Picture the target's surface first: a long stretch of helices, greasy with leucine, isoleucine, methionine and phenylalanine, bordered by charged side chains and by a small patch of strand. The binder lays two helices and a closing loop across it. Every structure and every outcome discussed here is computed, not measured in a laboratory.

The target is a cyclic nucleotide-binding domain-containing protein from Bacillota: MSTDLIVRILKKIPFFEGLDARTLEFFARCATLIKVKKGEMIFREGQTSDKMYIIVQGKVEISRTGKDGQVRILAQLEHPDMLGEMTLLDGKPRSATAIAGEDSILFSLSRQDFQIFLKSNFPVALKIIETLSLRLRTADEQLGQS

The binder we begin with, an 85-residue minibinder: NKEKEIIKAAIKILKKLKKKANKIEKLLKKAKKNGMSDDIFDKRLFHISNAKNLLDFLADIAPDLQKDNKKNFFDSRISLVFAAQ

In silico complex, binder last:
């Protein structure tokens, strides 16, 4: 897939809104656009990999096998969620399985390339911090009410 | 130096968010001991673990965010992040 097409797709994504063309072109050179069909496995529990993914469109189901052999659904992820970022720094095996819940489009990139991207693009890091702040605030409020 | 001040503020926010995430994890573990179902616990723990990993990742790179870039995004974006606290 061409860099120009990837840049055009990136410009339509709210997460990348307001970033200049040089930044979008850098991301497009580091990232691979992946199309997955409903039911297709993206990665498996126990697999080792340096890849992370950003959901552009669609949904991804996260599951884990319990000690009793039963599969548990941990999350339903969608844009702009990221996956495969658990243990970004230490490279531990995948803690969960990721399967497309519907036809989906993802960006795939190495942890190293994502790190370089963020170091060069502080506004993206701020969007991630803002999202995390809101999620933690919500989680804290939910536990305080229970 | 405006960029340095914004980066220092971001580092402080990351430390505060990490502290909050650790508190939430402790409260979640207490709730499990007090009868929270494994299903609810596993789902919530997954999200807190993801948040902690991203916070650690951002904290690791935060001191290196001194590269030359267009600066007009910092002022408006950093205000929004701090206001969300």
């Amino acid at each position: 897939m061409s860099t120009d097409l990837i840049v055009r797709i990136l410009k339509k994504i709210p997460f990348f809104e307001g970033l200049d063309a040089r930044t979008l072109e850098f991301f497009a050179r580091c990232a691979t656009l992946i199309k997955v069909k409903k039911g297709e496995m993206i990665f498996r529990e126990g697999q080792t990999s340096d890849k992370m993914y950003i959901i552009v469109q669609g949904k991804v189901e996260i599951s884990r096998t319990g000690k009793d052999g039963q599969v548990r659904i941990l999350a339903q992820l969608e844009h702009p969620d990221m996956l495969g970022e658990m243990t970004l720094l230490d490279g531990k095996p995948r803690s969960a399985t990721a399967i497309a819940g519907e036809d989906s489009i993802l960006f795939s990139l190495s942890r190293q390339d994502f790190q370089i991207f963020l170091k060069s693009n502080f506004p993206v890091a701020l969007k991630i911090i803002e999202t995390l702040s809101l999620r933690l605030r919500t989680a804290d409020e939910q536990l305080g009410q229970s | 130096n405006k960029e340095k001040e914004i980066i220092k503020a971001a580092i402080k926010i990351l430390k505060k968010l990490k502290k909050k995430a650790n508190k939430i994890e402790k409260l979640l573990k207490k709730a499990k001991k007090n009868g929270m179902s494994d299903d609810i616990f596993d789902k919530r723990l997954f999200h807190i673990s993801n948040a902690k990993n991203l916070l650690d990742f951002l904290a690791d790179i935060a001191p290196d965010l001194q590269k030359d870039n267009k600066k007009n995004f910092f002022d408006s974006r950093i205000s929004l992040v701090f206001a969300a606290q």

On the target, Phe114, Leu118, Phe122, Ile128, Leu132 and Leu136 form much of the greasy ground, while Ile62, Leu74 and Ala75 line the strand patch. Arg72, Arg111, Lys119 and Arg135 offer positive charge, and Asp140 offers negative. The binder's first helix runs along the later target helices; its second reaches from the strand patch to Phe122. We call the best design so far the parent, and each variant is compared with it.

Could you tell me whether leucine 27 to lysine, on the binder's first helix, together with histidine 47 to arginine, on its second, tends to improve or spoil predicted binding?

Result: It tends to improve it, by the prediction, and both mutations join the parent. Leu27 only grazes the target's Asp140 and Leu143; Lys27 forms a salt bridge with Asp140. Residue 47 stays at the margin, moving from light touches on Leu74 and Ala75 to light touches on Ala75, Gln76 and Leu77. Opposite charges meeting at Asp140 probably help, though the pair is not separated.

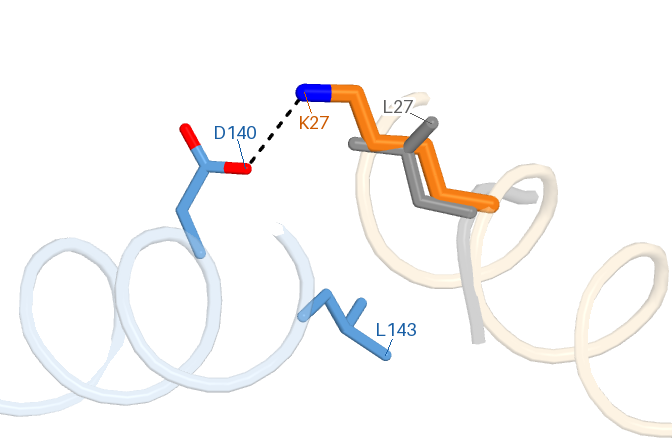
Leucine 27 to lysine near the target's Asp140 and Leu143, with the old side chain gray, the new one orange and the target's residues blue. Only one of the repeated predictions is pictured each time, with dashes for its possible hydrogen bonds; only those that persist from model to model count as bonds in the text.

Is predicted binding lost with phenylalanine 57 to glutamate and leucine 65 to lysine, both on the second helix, plus arginine 77 to leucine in the loop?

Result: Yes, it is predicted to decline sharply, and the parent stays. Phe57 sits among the target's Leu88, Phe114, Gln115 and Leu118. Glu57 instead pairs with Arg111 and hydrogen-bonds to Gln115. Lys65 loses Leu65's hold on Lys119 and Phe122, Leu77 loses Arg77's contact with the target's Phe26, and the binder settles differently. A likely reason is that charge replaces greasy contact, but the three mutations share the blame.

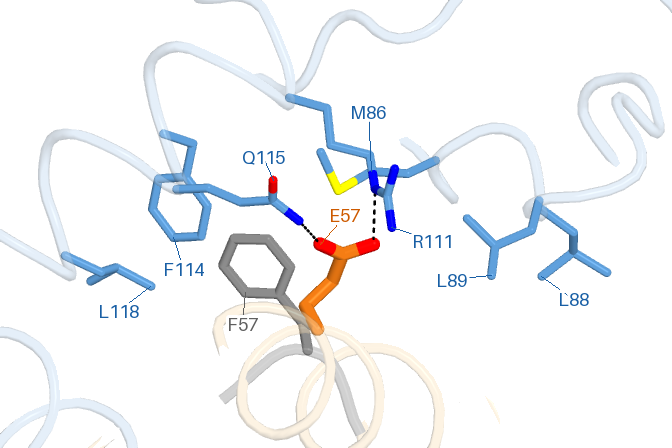
Phenylalanine 57 to glutamate, with target residues Met86, Leu88, Leu89, Arg111, Phe114, Gln115 and Leu118.

Is the variant with asparagine 53 to alanine, on the second helix, and arginine 77 to alanine, in the loop, a weaker or stronger predicted partner for the target?

Result: Much weaker, the prediction says, so neither mutation is kept. Asn53 lightly brushes the target's Glu85 and Met86, whereas Ala53 rests firmly against Met86. Ala77 gives up the contact with Phe26, while the binder's Leu80 gains one with Glu130. These modest exchanges do not explain so large a fall.

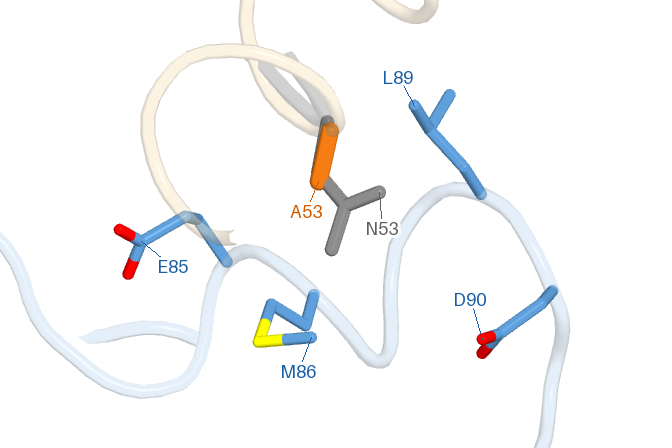
Asparagine 53 to alanine, with target residues Glu85, Met86, Leu89 and Asp90.

Would a variant carrying alanine 51 to valine, asparagine 53 to serine and isoleucine 61 to valine, all on the second helix, be predicted to bind less well than the parent?

Result: No, about as well, and the parent is unchanged. Val51 presses on the target's Leu132, Arg135 and Leu136, where Ala51 has only slight contact. Ser53 reaches Met86. Val61 keeps Lys119 but leaves Gln115 and Leu118, perhaps because it is smaller than isoleucine. Gains and losses may roughly cancel.

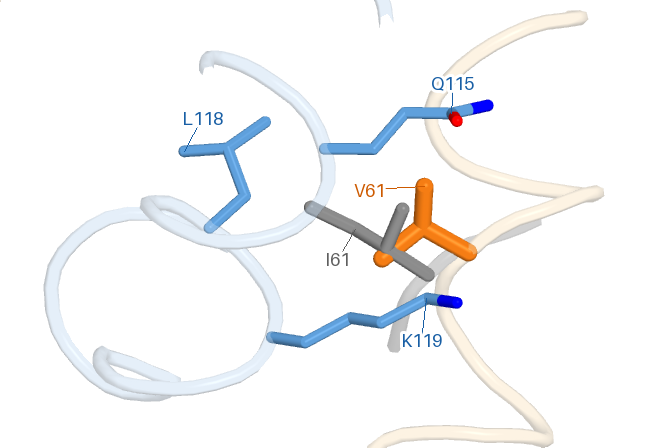
Isoleucine 61 to valine, with target residues Gln115, Leu118 and Lys119.

Does the pairing of leucine 17 to phenylalanine, on the first helix, with aspartate 64 to glutamate, on the second, tend to improve or spoil predicted binding?

Result: It tends to spoil it, and badly, according to the prediction; the parent remains. Leu17 nestles against the target's Ser133 and Leu136, and Asp64 holds a salt bridge with Lys119. The variant's modelled placement is too uncertain for its new contacts to be read. Phenylalanine's extra bulk may be hard to fit, but the contacts cannot confirm that.

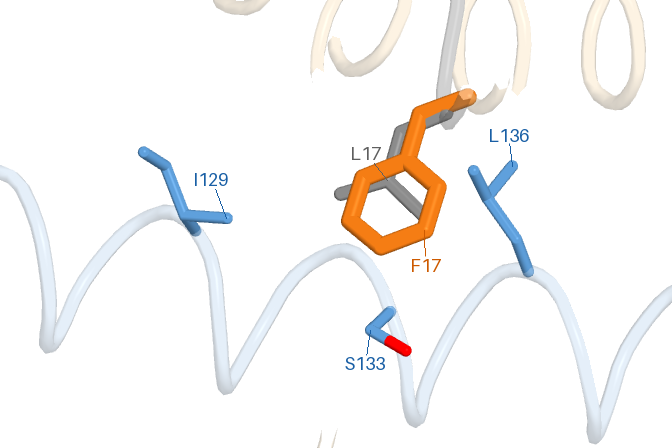
Leucine 17 to phenylalanine, with target residues Ile129, Ser133 and Leu136.

Is predicted binding lost with alanine 51 to aspartate, on the second helix, and phenylalanine 74 to proline, in the loop?

Result: No, it is predicted to be gained, and both mutations enter the parent. Ala51 hardly meets Leu132 and Leu136 of the target; Asp51 lies against Leu132 and makes a salt bridge with Arg135. Residue 74 has no lasting contact before or after. The new charge pairing is a plausible contributor, though proline's share is untested.

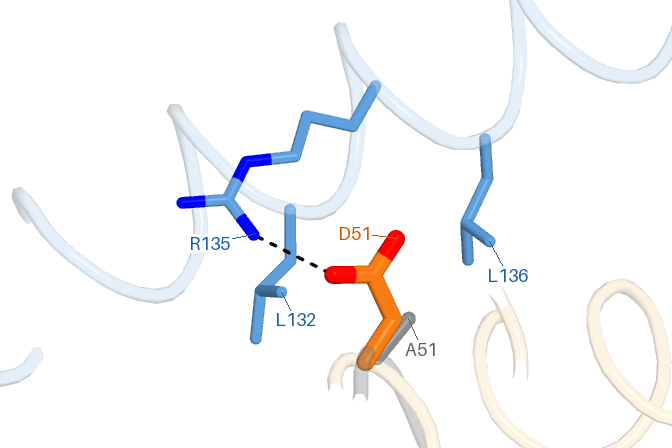
Alanine 51 to aspartate, with target residues Leu132, Arg135 and Leu136.

Is the variant with lysine 20 to histidine, on the first helix, and leucine 80 to lysine, in the loop, a weaker or stronger predicted partner?

Result: Apparently neither, so the parent stands. Lys20 lies along the target's Leu136; His20 keeps that contact and adds a hydrogen bond to Asp140. Lys80 meets Glu130 more fully than Leu80 does. Both new side chains offer polar partners to acidic residues, yet no clear predicted benefit follows.

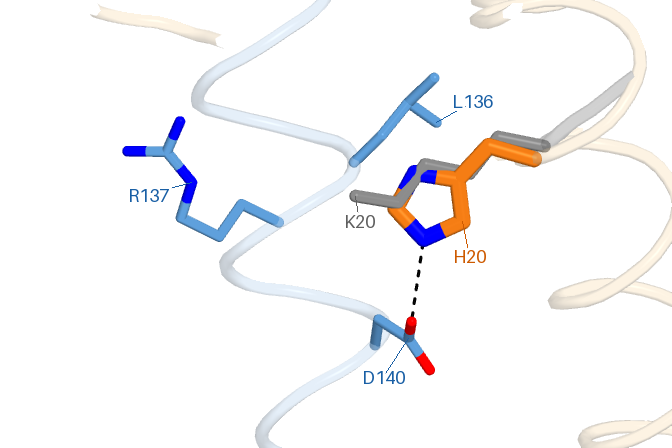
Lysine 20 to histidine, with target residues Leu136, Arg137 and Asp140.

Would methionine 36 to phenylalanine, in the loop between the helices, with proline 74 to arginine, in the closing loop, give a variant predicted to bind less well than the parent?

Result: Yes, far less well by prediction, and neither mutation is carried forward. Met36 merely skims the target's Leu143, and Pro74 touches nothing steadily. The variant has no dependable modelled placement, so the contacts leave the large drop unexplained.

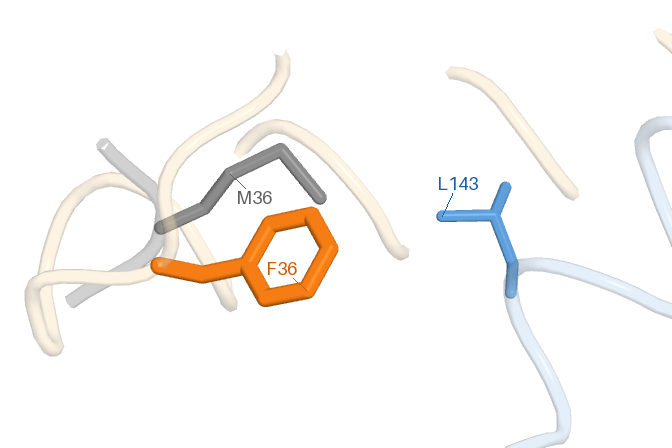
Methionine 36 to phenylalanine near the target's Leu143, with the variant laid onto the earlier design's placement.

Do leucine 17 to asparagine, on the first helix, and phenylalanine 46 to isoleucine, on the second, tend to improve or spoil predicted binding?

Result: They tend to spoil it, with a large predicted loss; the parent stays. Asn17 still rests on the target's Ser133 and Leu136 and even hydrogen-bonds to Ser133. Phe46 covers Ile62, Leu74 and Ala75, but Ile46 holds none of them, and the binder shifts. Losing the broad aromatic side chain may matter, though asparagine's polarity at 17 could contribute too.

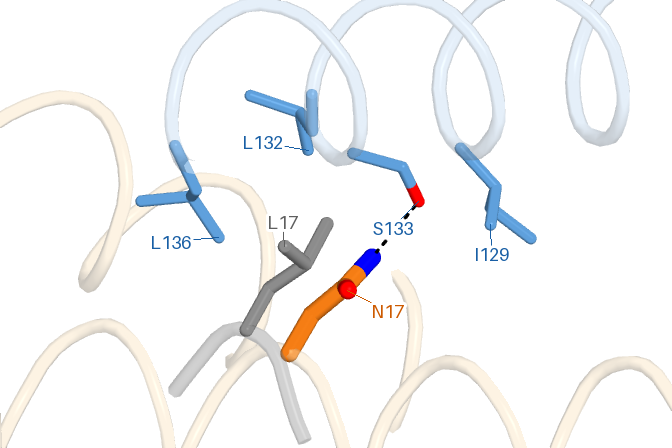
Leucine 17 to asparagine, with target residues Ile129, Leu132, Ser133 and Leu136.

Is predicted binding lost with aspartate 60 to phenylalanine and asparagine 69 to aspartate, both on the second helix?

Result: No, it is predicted to be preserved, with no change of parent. Asp60 has a faint contact with the target's Arg111; Phe60 leans on Leu89 instead. Asp69 gives up Asn69's light touch on Phe122. One greasy contact gained at the edge does not visibly raise the prediction.

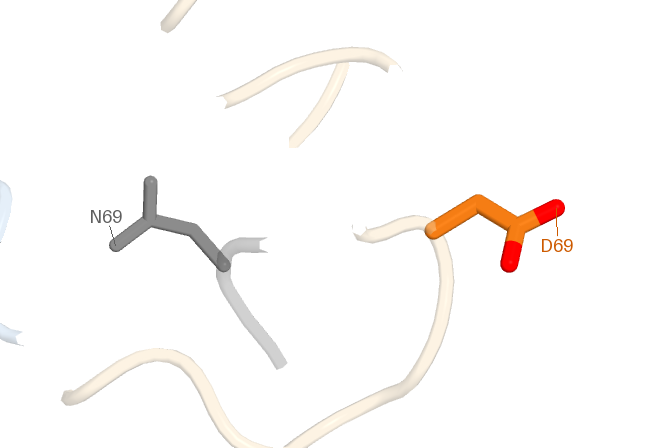
Asparagine 69 to aspartate, with the old binder laid onto the new placement and no target residue close enough to draw.

Is the variant with leucine 58 to phenylalanine and asparagine 69 to leucine, both on the second helix, a weaker or stronger predicted partner?

Result: Weaker, it is predicted, and the parent holds. Leu58 meets the target's Ile128, while Phe58 spreads over Leu118, Ala125, Ile128, Ile129 and Leu132. Leu69 gains Phe122, as the binder's Ala10 loses it. Phenylalanine may be too large for this spot, but the contact list alone, longer than before, does not explain the decline.

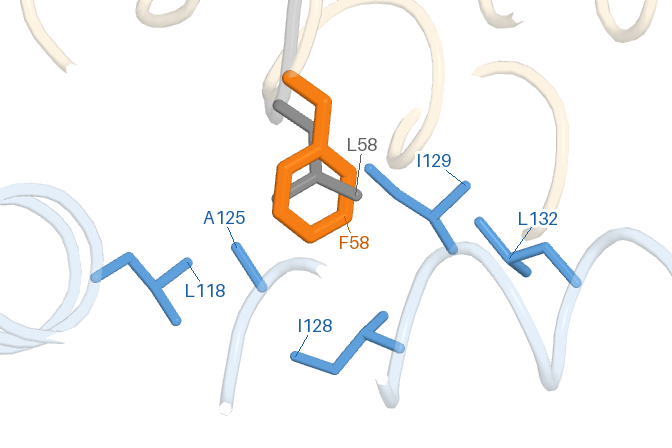
Leucine 58 to phenylalanine, with target residues Leu118, Ala125, Ile128, Ile129 and Leu132.

Would asparagine 1 to serine, at the binder's start, with aspartate 51 to arginine and asparagine 53 to alanine, on the second helix, be predicted to bind less well than the parent?

Result: Yes, less well by prediction, so the parent keeps its residues. Asp51's salt bridge with the target's Arg135 gives way to Arg51, a like charge beside it, despite contacts with Leu132 and Leu136. Ala53 gains Met86 and Leu89, residue 1 touches nothing steadily, and the binder moves. Charge repulsion is a reasonable suspect, not an isolated cause.

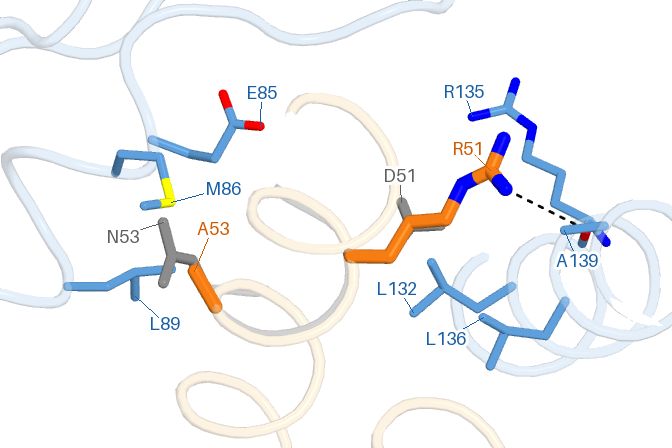
Aspartate 51 to arginine and asparagine 53 to alanine, with target residues Glu85, Met86, Leu89, Leu132, Arg135, Leu136 and Ala139.

Does isoleucine 6 to glutamate, on the first helix, alongside leucine 80 to serine, in the loop, tend to improve or spoil predicted binding?

Result: It seems to do neither in the prediction, and the parent is retained. Ile6 rests on the target's Leu126; Glu6 only brushes Phe122. Ser80 drops a slight contact with Glu130, while the binder's Asn53 gains Leu89. The lost greasy contact may count for little at this end of the helix.

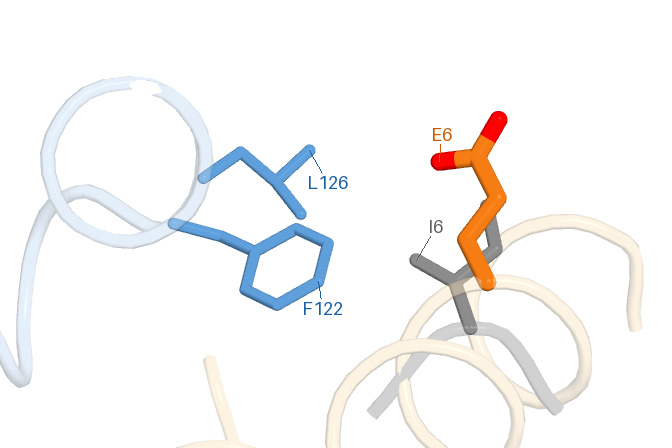
Isoleucine 6 to glutamate, with target residues Phe122 and Leu126.

Is predicted binding lost with isoleucine 7 to glutamine, on the first helix, and leucine 54 to tyrosine, on the second?

Result: No, it is predicted to hold steady, and the parent does not change. Gln7 abandons Ile7's contact with the target's Phe122. Tyr54 keeps Ile128 and Leu132 and adds Met82, while the binder's Gln85 gains a hydrogen bond to Arg29. The larger aromatic at 54 may offset the loss at 7.

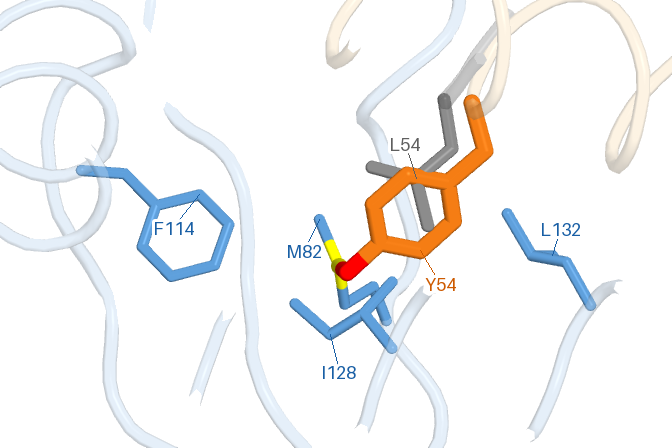
Leucine 54 to tyrosine, with target residues Met82, Phe114, Ile128 and Leu132.

Is the variant with phenylalanine 73 to histidine, arginine 77 to lysine and valine 81 to glutamate, all in the closing loop, a weaker or stronger predicted partner?

Result: Apparently neither, so the parent goes on as before. His73 keeps only a trace of Phe73's contact with the target's Phe122. Lys77 and Glu81 both lose touch with Leu126, which Arg77 meets firmly and Val81 slightly. These loop contacts may add little to the prediction.

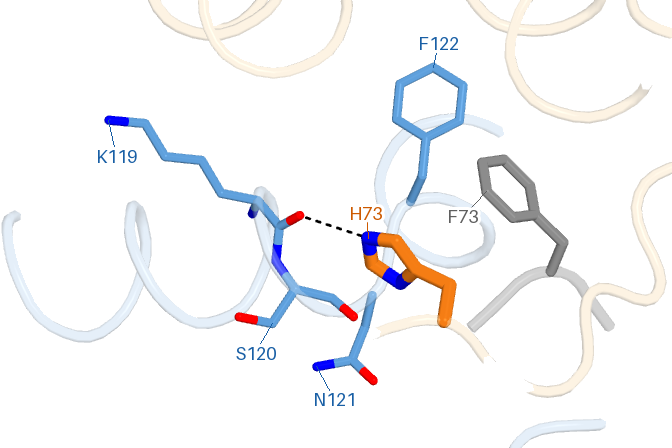
Phenylalanine 73 to histidine, with the old binder laid onto the new placement and target residues Lys119, Ser120, Asn121 and Phe122.

Would phenylalanine 46 to tyrosine and asparagine 53 to alanine, on the second helix, with phenylalanine 73 to tryptophan, in the loop, be predicted to bind less well than the parent?

Result: No, better by prediction, and all three mutations enter the parent. Tyr46 keeps the target's Ile62, Leu74 and Ala75. Ala53 trades light touches for firm contact with Met86 and Leu89, and Trp73 still covers Phe122. Keeping aromatics at 46 and 73 while adding greasy contact at 53 may help, but no single mutation earns the credit.

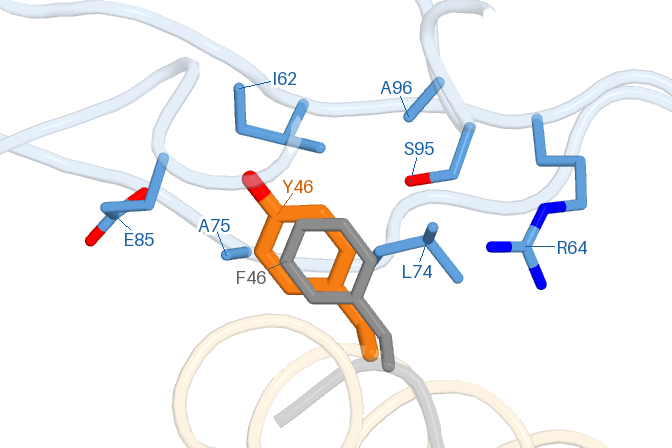
Phenylalanine 46 to tyrosine, with target residues Ile62, Arg64, Leu74, Ala75, Glu85, Ser95 and Ala96.

Do lysine 43 to glutamine and leucine 54 to methionine, both on the second helix, tend to improve or spoil predicted binding?

Result: They seem to do neither, as predicted, and the parent stays. Gln43 keeps Lys43's contact with the target's Leu74 and hydrogen-bonds to the backbone of Ile73. Met54 retains Ile128 and Leu132 and adds Glu85 and Phe114, but the binder's Ala53 loses Leu89. The gains and that loss may balance.

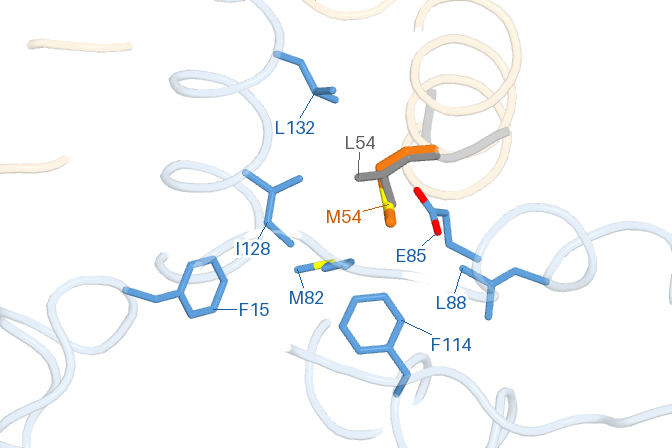
Leucine 54 to methionine, with target residues Phe15, Met82, Glu85, Leu88, Phe114, Ile128 and Leu132.

Is predicted binding lost with lysine 43 to glutamine, on the second helix, and tryptophan 73 to asparagine, in the loop?

Result: No, it is predicted to be preserved, and neither mutation is adopted. Gln43 again meets Leu74 and the backbone of Ile73 on the target, and the binder's Asp39 gains a salt bridge with Arg72. Asn73 loses Phe122, and Ala53 loses Met86. The added polar contacts may compensate for the lost greasy ones.

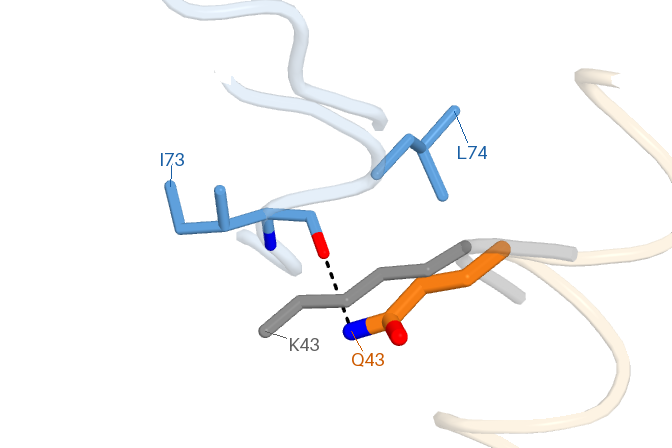
Lysine 43 to glutamine, with target residues Ile73 and Leu74.

The parent now standing is the overall best, predicted to bind far better than the starting design. It carries Lys27, Tyr46, Arg47, Asp51, Ala53, Trp73 and Pro74: NKEKEIIKAAIKILKKLKKKANKIEKKLKKAKKNGMSDDIFDKRLYRISNDKALLDFLADIAPDLQKDNKKNWPDSRISLVFAAQ

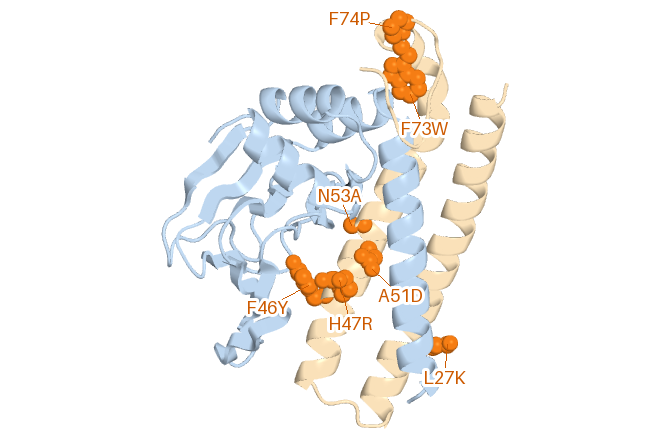
The whole final complex, with the target pale blue, the binder pale orange and the side chains that differ from the start shown as orange spheres.

So what does this target want from a binder? The predictions favor greasy side chains facing its helices: leucine at 17, 58 and 65, and phenylalanine at 57. Replacements there accompany predicted losses, though always alongside other mutations. Position 46 appears to want an aromatic that covers Ile62, Leu74 and Ala75; tyrosine serves, while isoleucine appears in a much weaker variant. Position 54 accepts leucine, methionine or tyrosine.

Charge should answer charge. Lysine at 27 suits Asp140, and aspartate at 51 suits Arg135; avoid arginine at 51. Aspartates 38, 42 and 64 pair with Arg72 and Lys119 in the final model, although their individual worth is not isolated. At 53, alanine touches more greasy surface, but its variants fare both better and worse, so its value depends on its company or remains uncertain. Positions 6, 7, 43 and 73 look more forgiving. Above all, avoid trading buried greasy contact for charge, and do not assume that more contacts mean better predicted binding.